The target was an HTH hxlR-type domain-containing protein.

Target sequence: MESQKITTIDLGKARRWYLDACGTALAMDLVGERWTLLIARELLLGPRRFGEIRGALEGLSANILTQRLEGMEKAGILRRRTLPSPTNAQVYELTKWGRALEEPIFALSRWAAGSPAHDVTLPLSNGAFMLSLRTMMDGAADPDFAPDLGFRIGGEPFRAQIVNGMLEIERRDPEGADVIFAGEPTNLAATFYGRDPLIESMREGRVTVTGDIVLGQRFVDLFALPVFSND

Starting nanobody, numbered sequentially along the chain: QVQLVESGGGMVQPGGSLRLSCAASGFIFLNHLMSWVRRAPGKGPEWVSDISWQKGSGWYADSVKGRFTISRDNAKNTLYLQMNSLKPEDTALYYCVKKSGYYGTGSNSWGQGTQVTVSS

Folding the sequences together gives this model.
Amino acid sequence: MESQKITTIDLGKARRWYLDACGTALAMDLVGERWTLLIARELLLGPRRFGEIRGALEGLSANILTQRLEGMEKAGILRRRTLPSPTNAQVYELTKWGRALEEPIFALSRWAAGSPAHDVTLPLSNGAFMLSLRTMMDGAADPDFAPDLGFRIGGEPFRAQIVNGMLEIERRDPEGADVIFAGEPTNLAATFYGRDPLIESMREGRVTVTGDIVLGQRFVDLFALPVFSND
Amino acid sequence: QVQLVESGGGMVQPGGSLRLSCAASGFIFLNHLMSWVRRAPGKGPEWVSDISWQKGSGWYADSVKGRFTISRDNAKNTLYLQMNSLKPEDTALYYCVKKSGYYGTGSNSWGQGTQVTVSS
């Protein structure tokens, strides 16, 4: 901690330089540095090891990740924690305040997704795909539509449910879900957000669906990317 | 501001047909799932149908499946409900609904409704 007084931004200078009553300037000071919000995004679905965060964010150097994690910890956005025996691995986990970044991240994501610069064919991490479902899900009016959903994204397991109109997602075994989607993130994204019909994606082996396919199709129908309009 | 204006309601005999329309403005129509909800006399709101934006798939309550068809014209920002084989129990005020899937905290937007009355 105290050797990190050099890594502590001089609070007097930083806070004095942002004499704006609006929180935008403070937000930029806290999370505006390159990679910081993407690291927070990777932690929204639970704790992750250093290597797992780095592996999800192509182009992020170990040195930069170390610097970002130290700064985020000092700011109270995340903490380090050792997993219980027998794993004993060190993980990074968002604090309660850090988890509150979810809504701002989703808002920025929805806004940016409407940009003509948005290239939906670019790679994305397994967690990024799953979080996109939470971000982009349009609500069904049917109050009884509450599917139990499973995902195997590049082999990584997820379970999801619609609770109070929000998609709740956990890194958990999908076995026993009403419907299970499996595939690589880009193939799933083409099905959920692109124009690839689910049946076609299944026939060509790009996406595997087990369980209730009709339910699966209804769930897929809740998703669309925003179309940019300059009108 | 979001505006949803329903039309096409009226009186019809059992077995008849009506086509409801909903003119939408104040938002990017093709970015949203759209719904029809109805309120029968003395009853609470009842979901009727949803339609997705990209895939054109319609989903229906059991009470109307096979008789009603939801559709949309994204070029005209218009939602439709084709109602065939109408029954007295379909008598209700029918609302066009935009679901609040956009940016977290909004409420659903409802039109004022159009009355459908099925009686002999």

All structures and binding effects described here were computed, and none were measured.

## Step 1: K99G

Binder K99, in CDR3, lay against target loop residues G139, A140 and A141 and hydrogen-bonded to the A140 backbone. Per the model, binding after K99G moved downward relative to the starting design. The variant had no reliable pose, perhaps because glycine left no side chain to hold the loop.

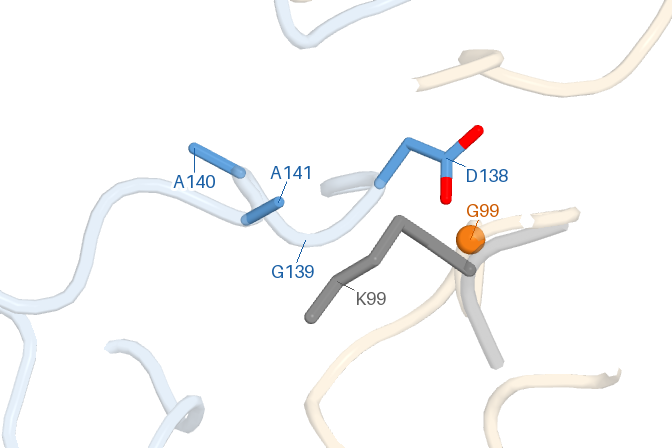
K99G overlaid on the earlier pose, with the old side chain gray, the new residue orange and target D138 to A141 blue. Dashes in these pictures mark polar contacts in a single prediction; the text goes by what most predictions agree on, which may be fewer bonds.

## Step 2: L33Y and S35G

In CDR1, binder L33 rested on target D138 and hydrogen-bonded to it through its own backbone, while binder S35 only grazed target A141. Together, L33Y and S35G seemed to diminish predicted affinity. The model could not place this variant with confidence. Tyrosine may have crowded the loop, but neither replacement was tested alone.

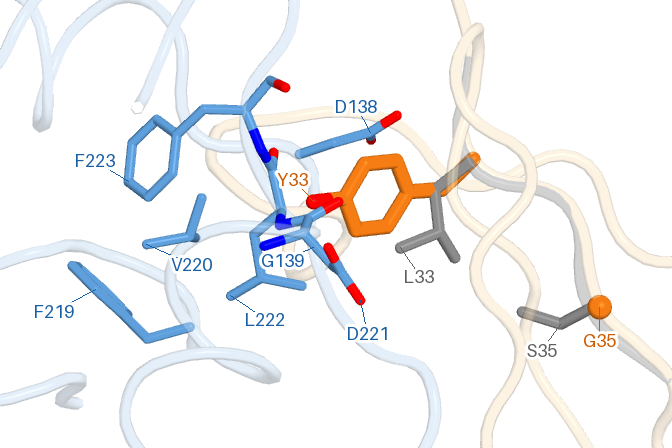
L33Y and S35G overlaid on the earlier pose, with target D138, G139 and F219 to F223.

## Step 3: W59N

Binder W59, in CDR2, covered V214 and R218 on a target helix and hydrogen-bonded to target D221. W59N was tried, and binding dropped, per the model. No dependable pose emerged. Asparagine can donate a hydrogen bond, but it probably lacked the reach and broad surface of the indole ring.

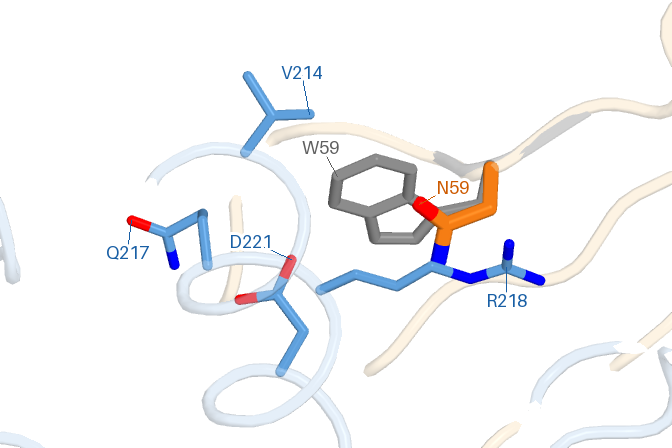
W59N overlaid on the earlier pose, with target V214, Q217, R218 and D221.

## Step 4: G101Y

Binder G101, in CDR3, made only glancing contact with target R110, M137, D138 and G139. Compared with the starting design, G101Y was predicted to reduce affinity. The binding geometry became uncertain. A bulky ring may not have fitted here, or CDR3 may have needed the backbone freedom of glycine.

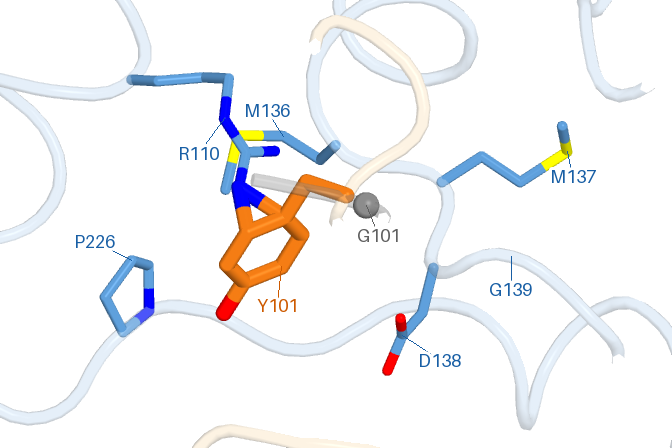
G101Y with target R110, M136 to G139 and P226.

## Step 5: S52R and Q54W

Binder S52 and Q54, both in CDR2, touched target D221 and A224 respectively. After S52R and Q54W, modelled binding moved downward. There was no trustworthy pose to show whether the arginine reached the aspartate. Two larger side chains so close together could have overfilled the space.

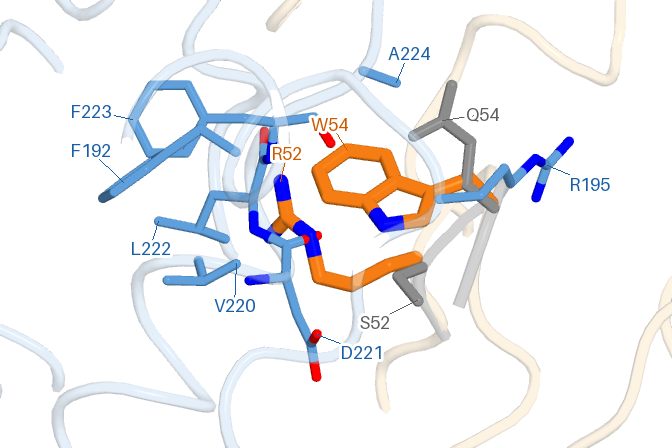
S52R and Q54W overlaid on the earlier pose, with target F192, R195 and V220 to A224.

## Step 6: K99Y

This replacement put an aromatic ring in place of the binder lysine that ran along target G139 to A141. K99Y seemed to diminish computed affinity. The model settled on no clear placement. A rigid ring probably followed this loop less easily than the flexible lysine had.

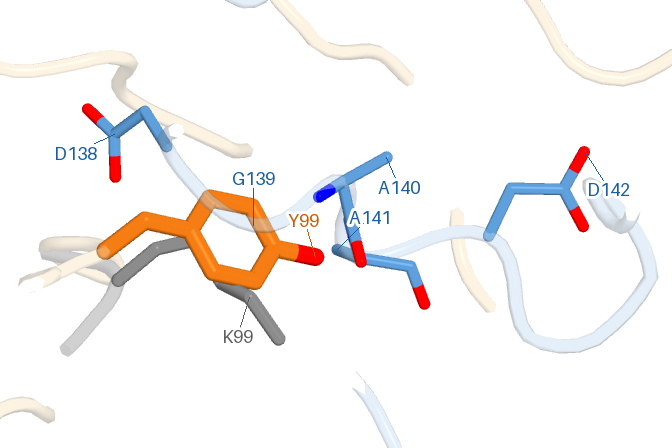
K99Y overlaid on the earlier pose, with target D138 to D142.

## Step 7: W59E and Y102E

Binder W59 contacted target V214, R218 and D221, and binder Y102, in CDR3, leaned on target R110. With W59E and Y102E, binding dropped, per the model. The resulting pose was unreliable. Although both positions had faced arginines, negative charge apparently did not make up for the lost aromatic surface, and target D221 may have repelled binder E59.

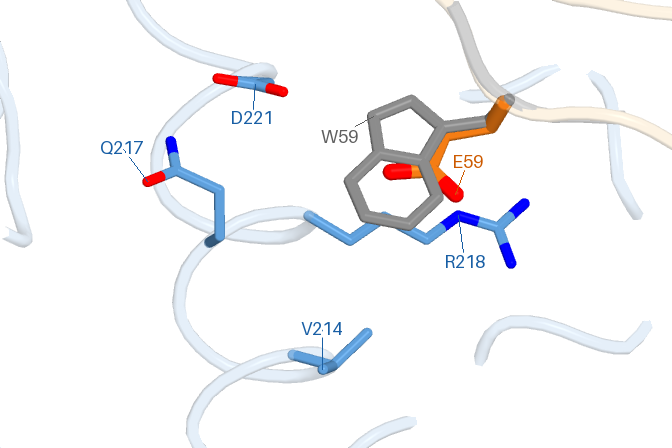
W59E overlaid on the earlier pose, with target V214, Q217, R218 and D221.

## Step 8: D50E and G101A

Binder D50, in CDR2, hydrogen-bonded to the backbone of target A141, while binder G101 brushed target R110 and M137 to G139. D50E with G101A was predicted to reduce affinity, leaving the starting sequence as the best design so far. No convincing complex was obtained. Each replacement added just one carbon, which suggested a tight fit at one or both sites.

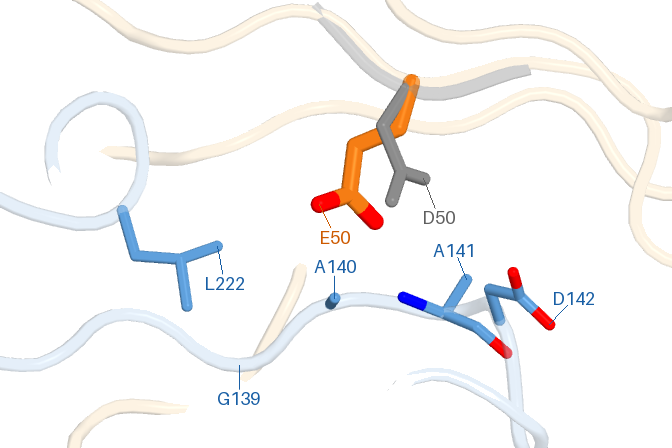
D50E overlaid on the earlier pose, with target G139 to D142 and L222.

## Step 9: S57R and K99T

Binder S57, in CDR2, hydrogen-bonded to target D221, and binder K99 lay along target G139 to A141. Per the model, binding after S57R and K99T moved sharply upward, and both were carried forward.

Binder R57 formed a salt bridge with target D221 and touched Q217 on the same helix. Binder T99 hydrogen-bonded to target D138 and rested against the adjacent G139. The binder's G101 backbone also gained a hydrogen bond to target D138, and binder Y103 met target R110. Giving each aspartate a suitable partner probably helped, although the contributions of the two replacements could not be separated.

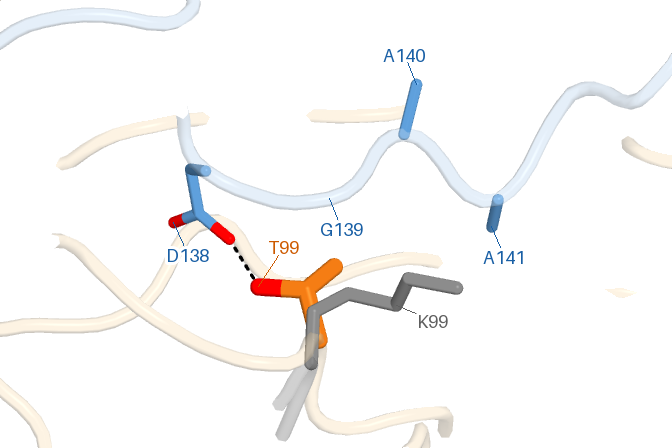
K99T with target D138, G139, A140 and A141.

## Step 10: L30K and W59D

Binder L30, in CDR1, touched target V227. Binder W59 now spanned target V214, Q217 and R218 and kept its hydrogen bond to D221. L30K and W59D were tried, and binding dropped steeply from the best design so far, per the model. The variant could not be placed reliably. As in steps 3 and 7, losing the indole was a likely cost, though a lysine beside valine may have added to it.

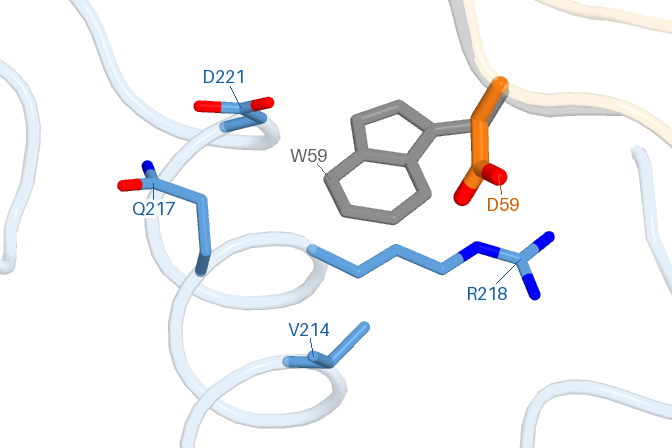
W59D overlaid on the earlier pose, with target V214, Q217, R218 and D221.

## Step 11: W53I

In the best design so far, binder W53 in CDR2 only skimmed target R195. W53I was predicted to enhance affinity and was kept.

The isoleucine nestled among target D138, L222, F223 and A224. Binder D50 gained a salt bridge with target R218, while binder K55 lost its contact with target D221 and its hydrogen bond to the target F192 backbone. A compact, branched side chain apparently fitted this largely nonpolar patch better than tryptophan.

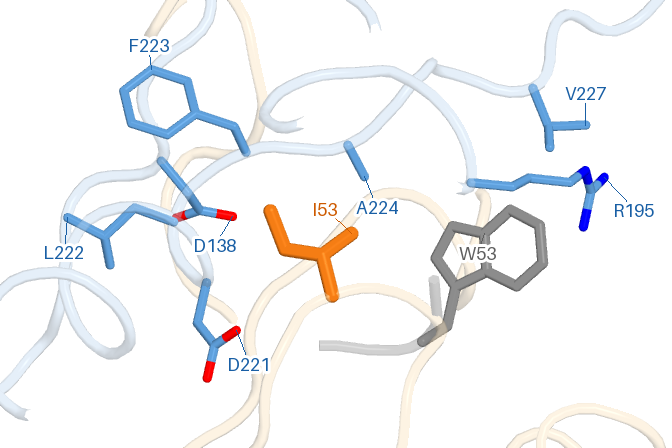
W53I with target D138, R195, D221 to A224 and V227.

## Step 12: Y103R

Binder Y103, in CDR3, lay against target R110, T135 and M136 and shared a backbone-to-backbone hydrogen bond with T135. Y103R seemed to enhance predicted affinity and was carried forward.

The arginine kept that bond and formed salt bridges with target E102 and E103. It also contacted target F106, T135 and M166, and its backbone hydrogen-bonded to target R110. Pairing with the two glutamates probably outweighed any repulsion from nearby target R134.

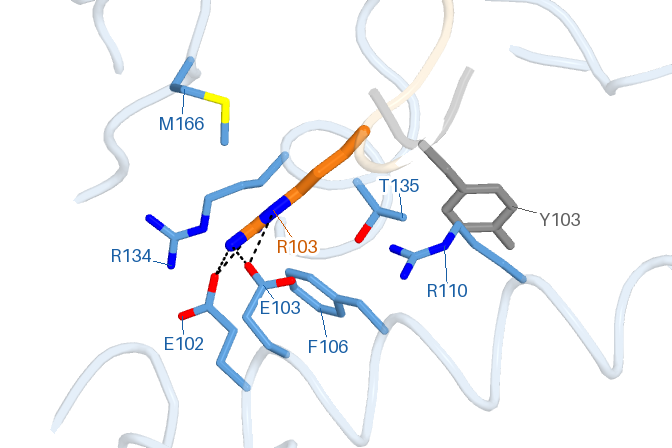
Y103R with target E102, E103, F106, R110, R134, T135 and M166.

## Step 13: T99Y

Binder T99 hydrogen-bonded to target D138 and now touched target A140. After T99Y, modelled binding moved downward relative to the best design so far, so threonine stayed.

The tyrosine sat on target G139 and A141 without bonding to D138. The salt bridge from binder D50 to target R218 disappeared, as did the hydrogen bonds from binder S100 and R103 to the backbones of target G139 and T135. In line with step 6, the ring appeared too bulky and may have shifted its neighbours.

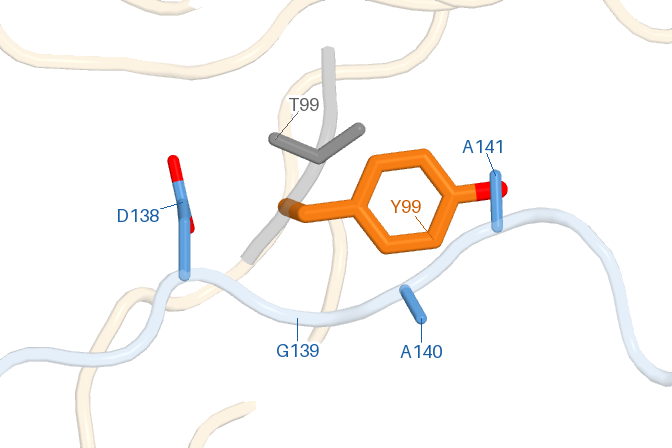
T99Y with target D138, G139, A140 and A141.

## Step 14: I28T and I53R

Binder I28, in CDR1, rested on target F228, and binder I53 sat among target D138 and L222 to A224. With I28T and I53R, binding fell sharply, per the model, and neither was kept.

Binder T28 only grazed target V227. Binder R53 made a salt bridge with target D138 and hydrogen bonds to the target M136 and A224 backbones, but no longer packed against L222 or F223. The binder also lost its D50 salt bridge and S100 hydrogen bond. The new polar contacts seemingly did not repay the lost nonpolar packing, though either replacement could have dominated.

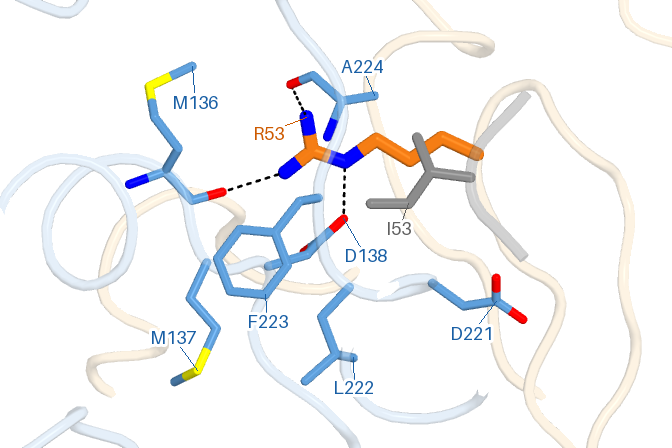
I53R with target M136 to D138 and D221 to A224.

## Step 15: R103I

Binder R103 paired with target E102 and E103 and lay against target F106, T135 and M166. Compared with the best design so far, R103I was predicted to reduce affinity, so arginine stayed.

The isoleucine contacted target M137 to G139, G165 and M166 and made a backbone hydrogen bond with M137. Binder G101 traded its bond to target D138 for one to G139, and binder S100 lost its own. The missing salt bridges were the likeliest cost, since neither isoleucine nor tyrosine could supply them.

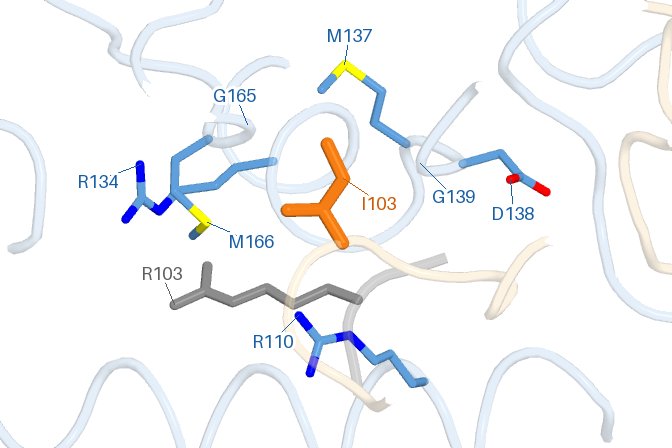
R103I with target R110, R134, M137 to G139, G165 and M166.

## Step 16: I53N and Y102V

Binder I53 contacted target D138 and L222 to A224, while binder Y102 now reached target R110, M136 and P226. Per the model, binding after I53N and Y102V moved downward, and the pair was set aside.

Binder N53 scarcely reached target A224, and binder V102 retained only target R110. Hydrogen bonds from binder S100 and R103 to target G139 and T135 were lost too. Reduced packing at either site could have explained the decline.

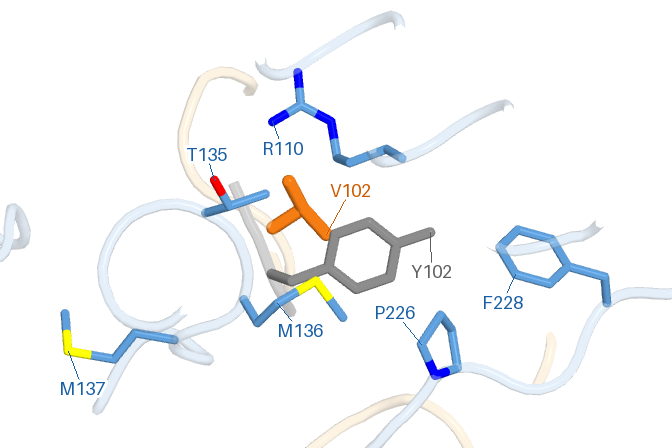
Y102V with target R110, T135 to M137, P226 and F228.

## What the predictions favored

The best design overall came from step 12 and carried W53I, S57R, K99T and Y103R. It was predicted to bind far better than the starting design, and its interface was modelled with confidence.

Final sequence: QVQLVESGGGMVQPGGSLRLSCAASGFIFLNHLMSWVRRAPGKGPEWVSDISIQKGRGWYADSVKGRFTISRDNAKNTLYLQMNSLKPEDTALYYCVKTSGYRGTGSNSWGQGTQVTVSS

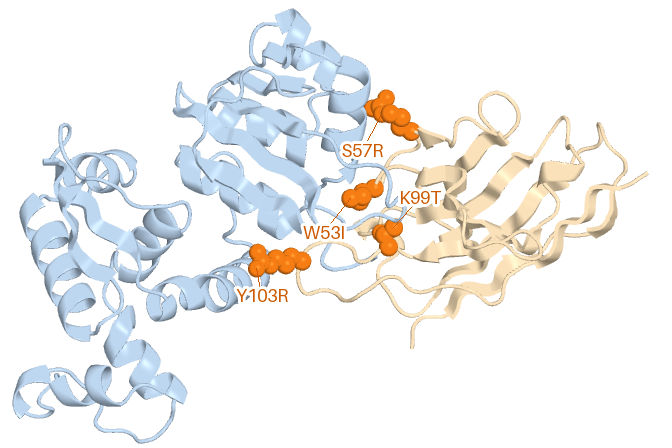
The whole final complex, with the target pale blue, the binder pale orange and side chains that differ from the start as orange spheres.

The predictions favored positive charge aimed at the target's acidic helix residues: arginine at binder position 103 for target E102 and E103, and at 57 for target D221. Beside the target's D138 to A141 loop, they favored a small hydrogen-bonding threonine at binder position 99 and glycine at 101. R57 and T99 were introduced together, so their shares of that gain remained unknown.

Nonpolar packing carried much of the remaining interface. The preferred binder had tryptophan at 59 across the target helix from V214 to D221, and a compact isoleucine at 53 against target L222 to A224. It also retained I28, L30, L33, D50 and Y102, although these were only ever replaced as part of a pair.

The predictions disfavored smaller polar or acidic residues at binder position 59, tyrosine at 99 or 101, glycine at 99 and loss of the charge at 103. Variants with a polar or charged residue at 53 also fared worse, even when that residue made a new salt bridge.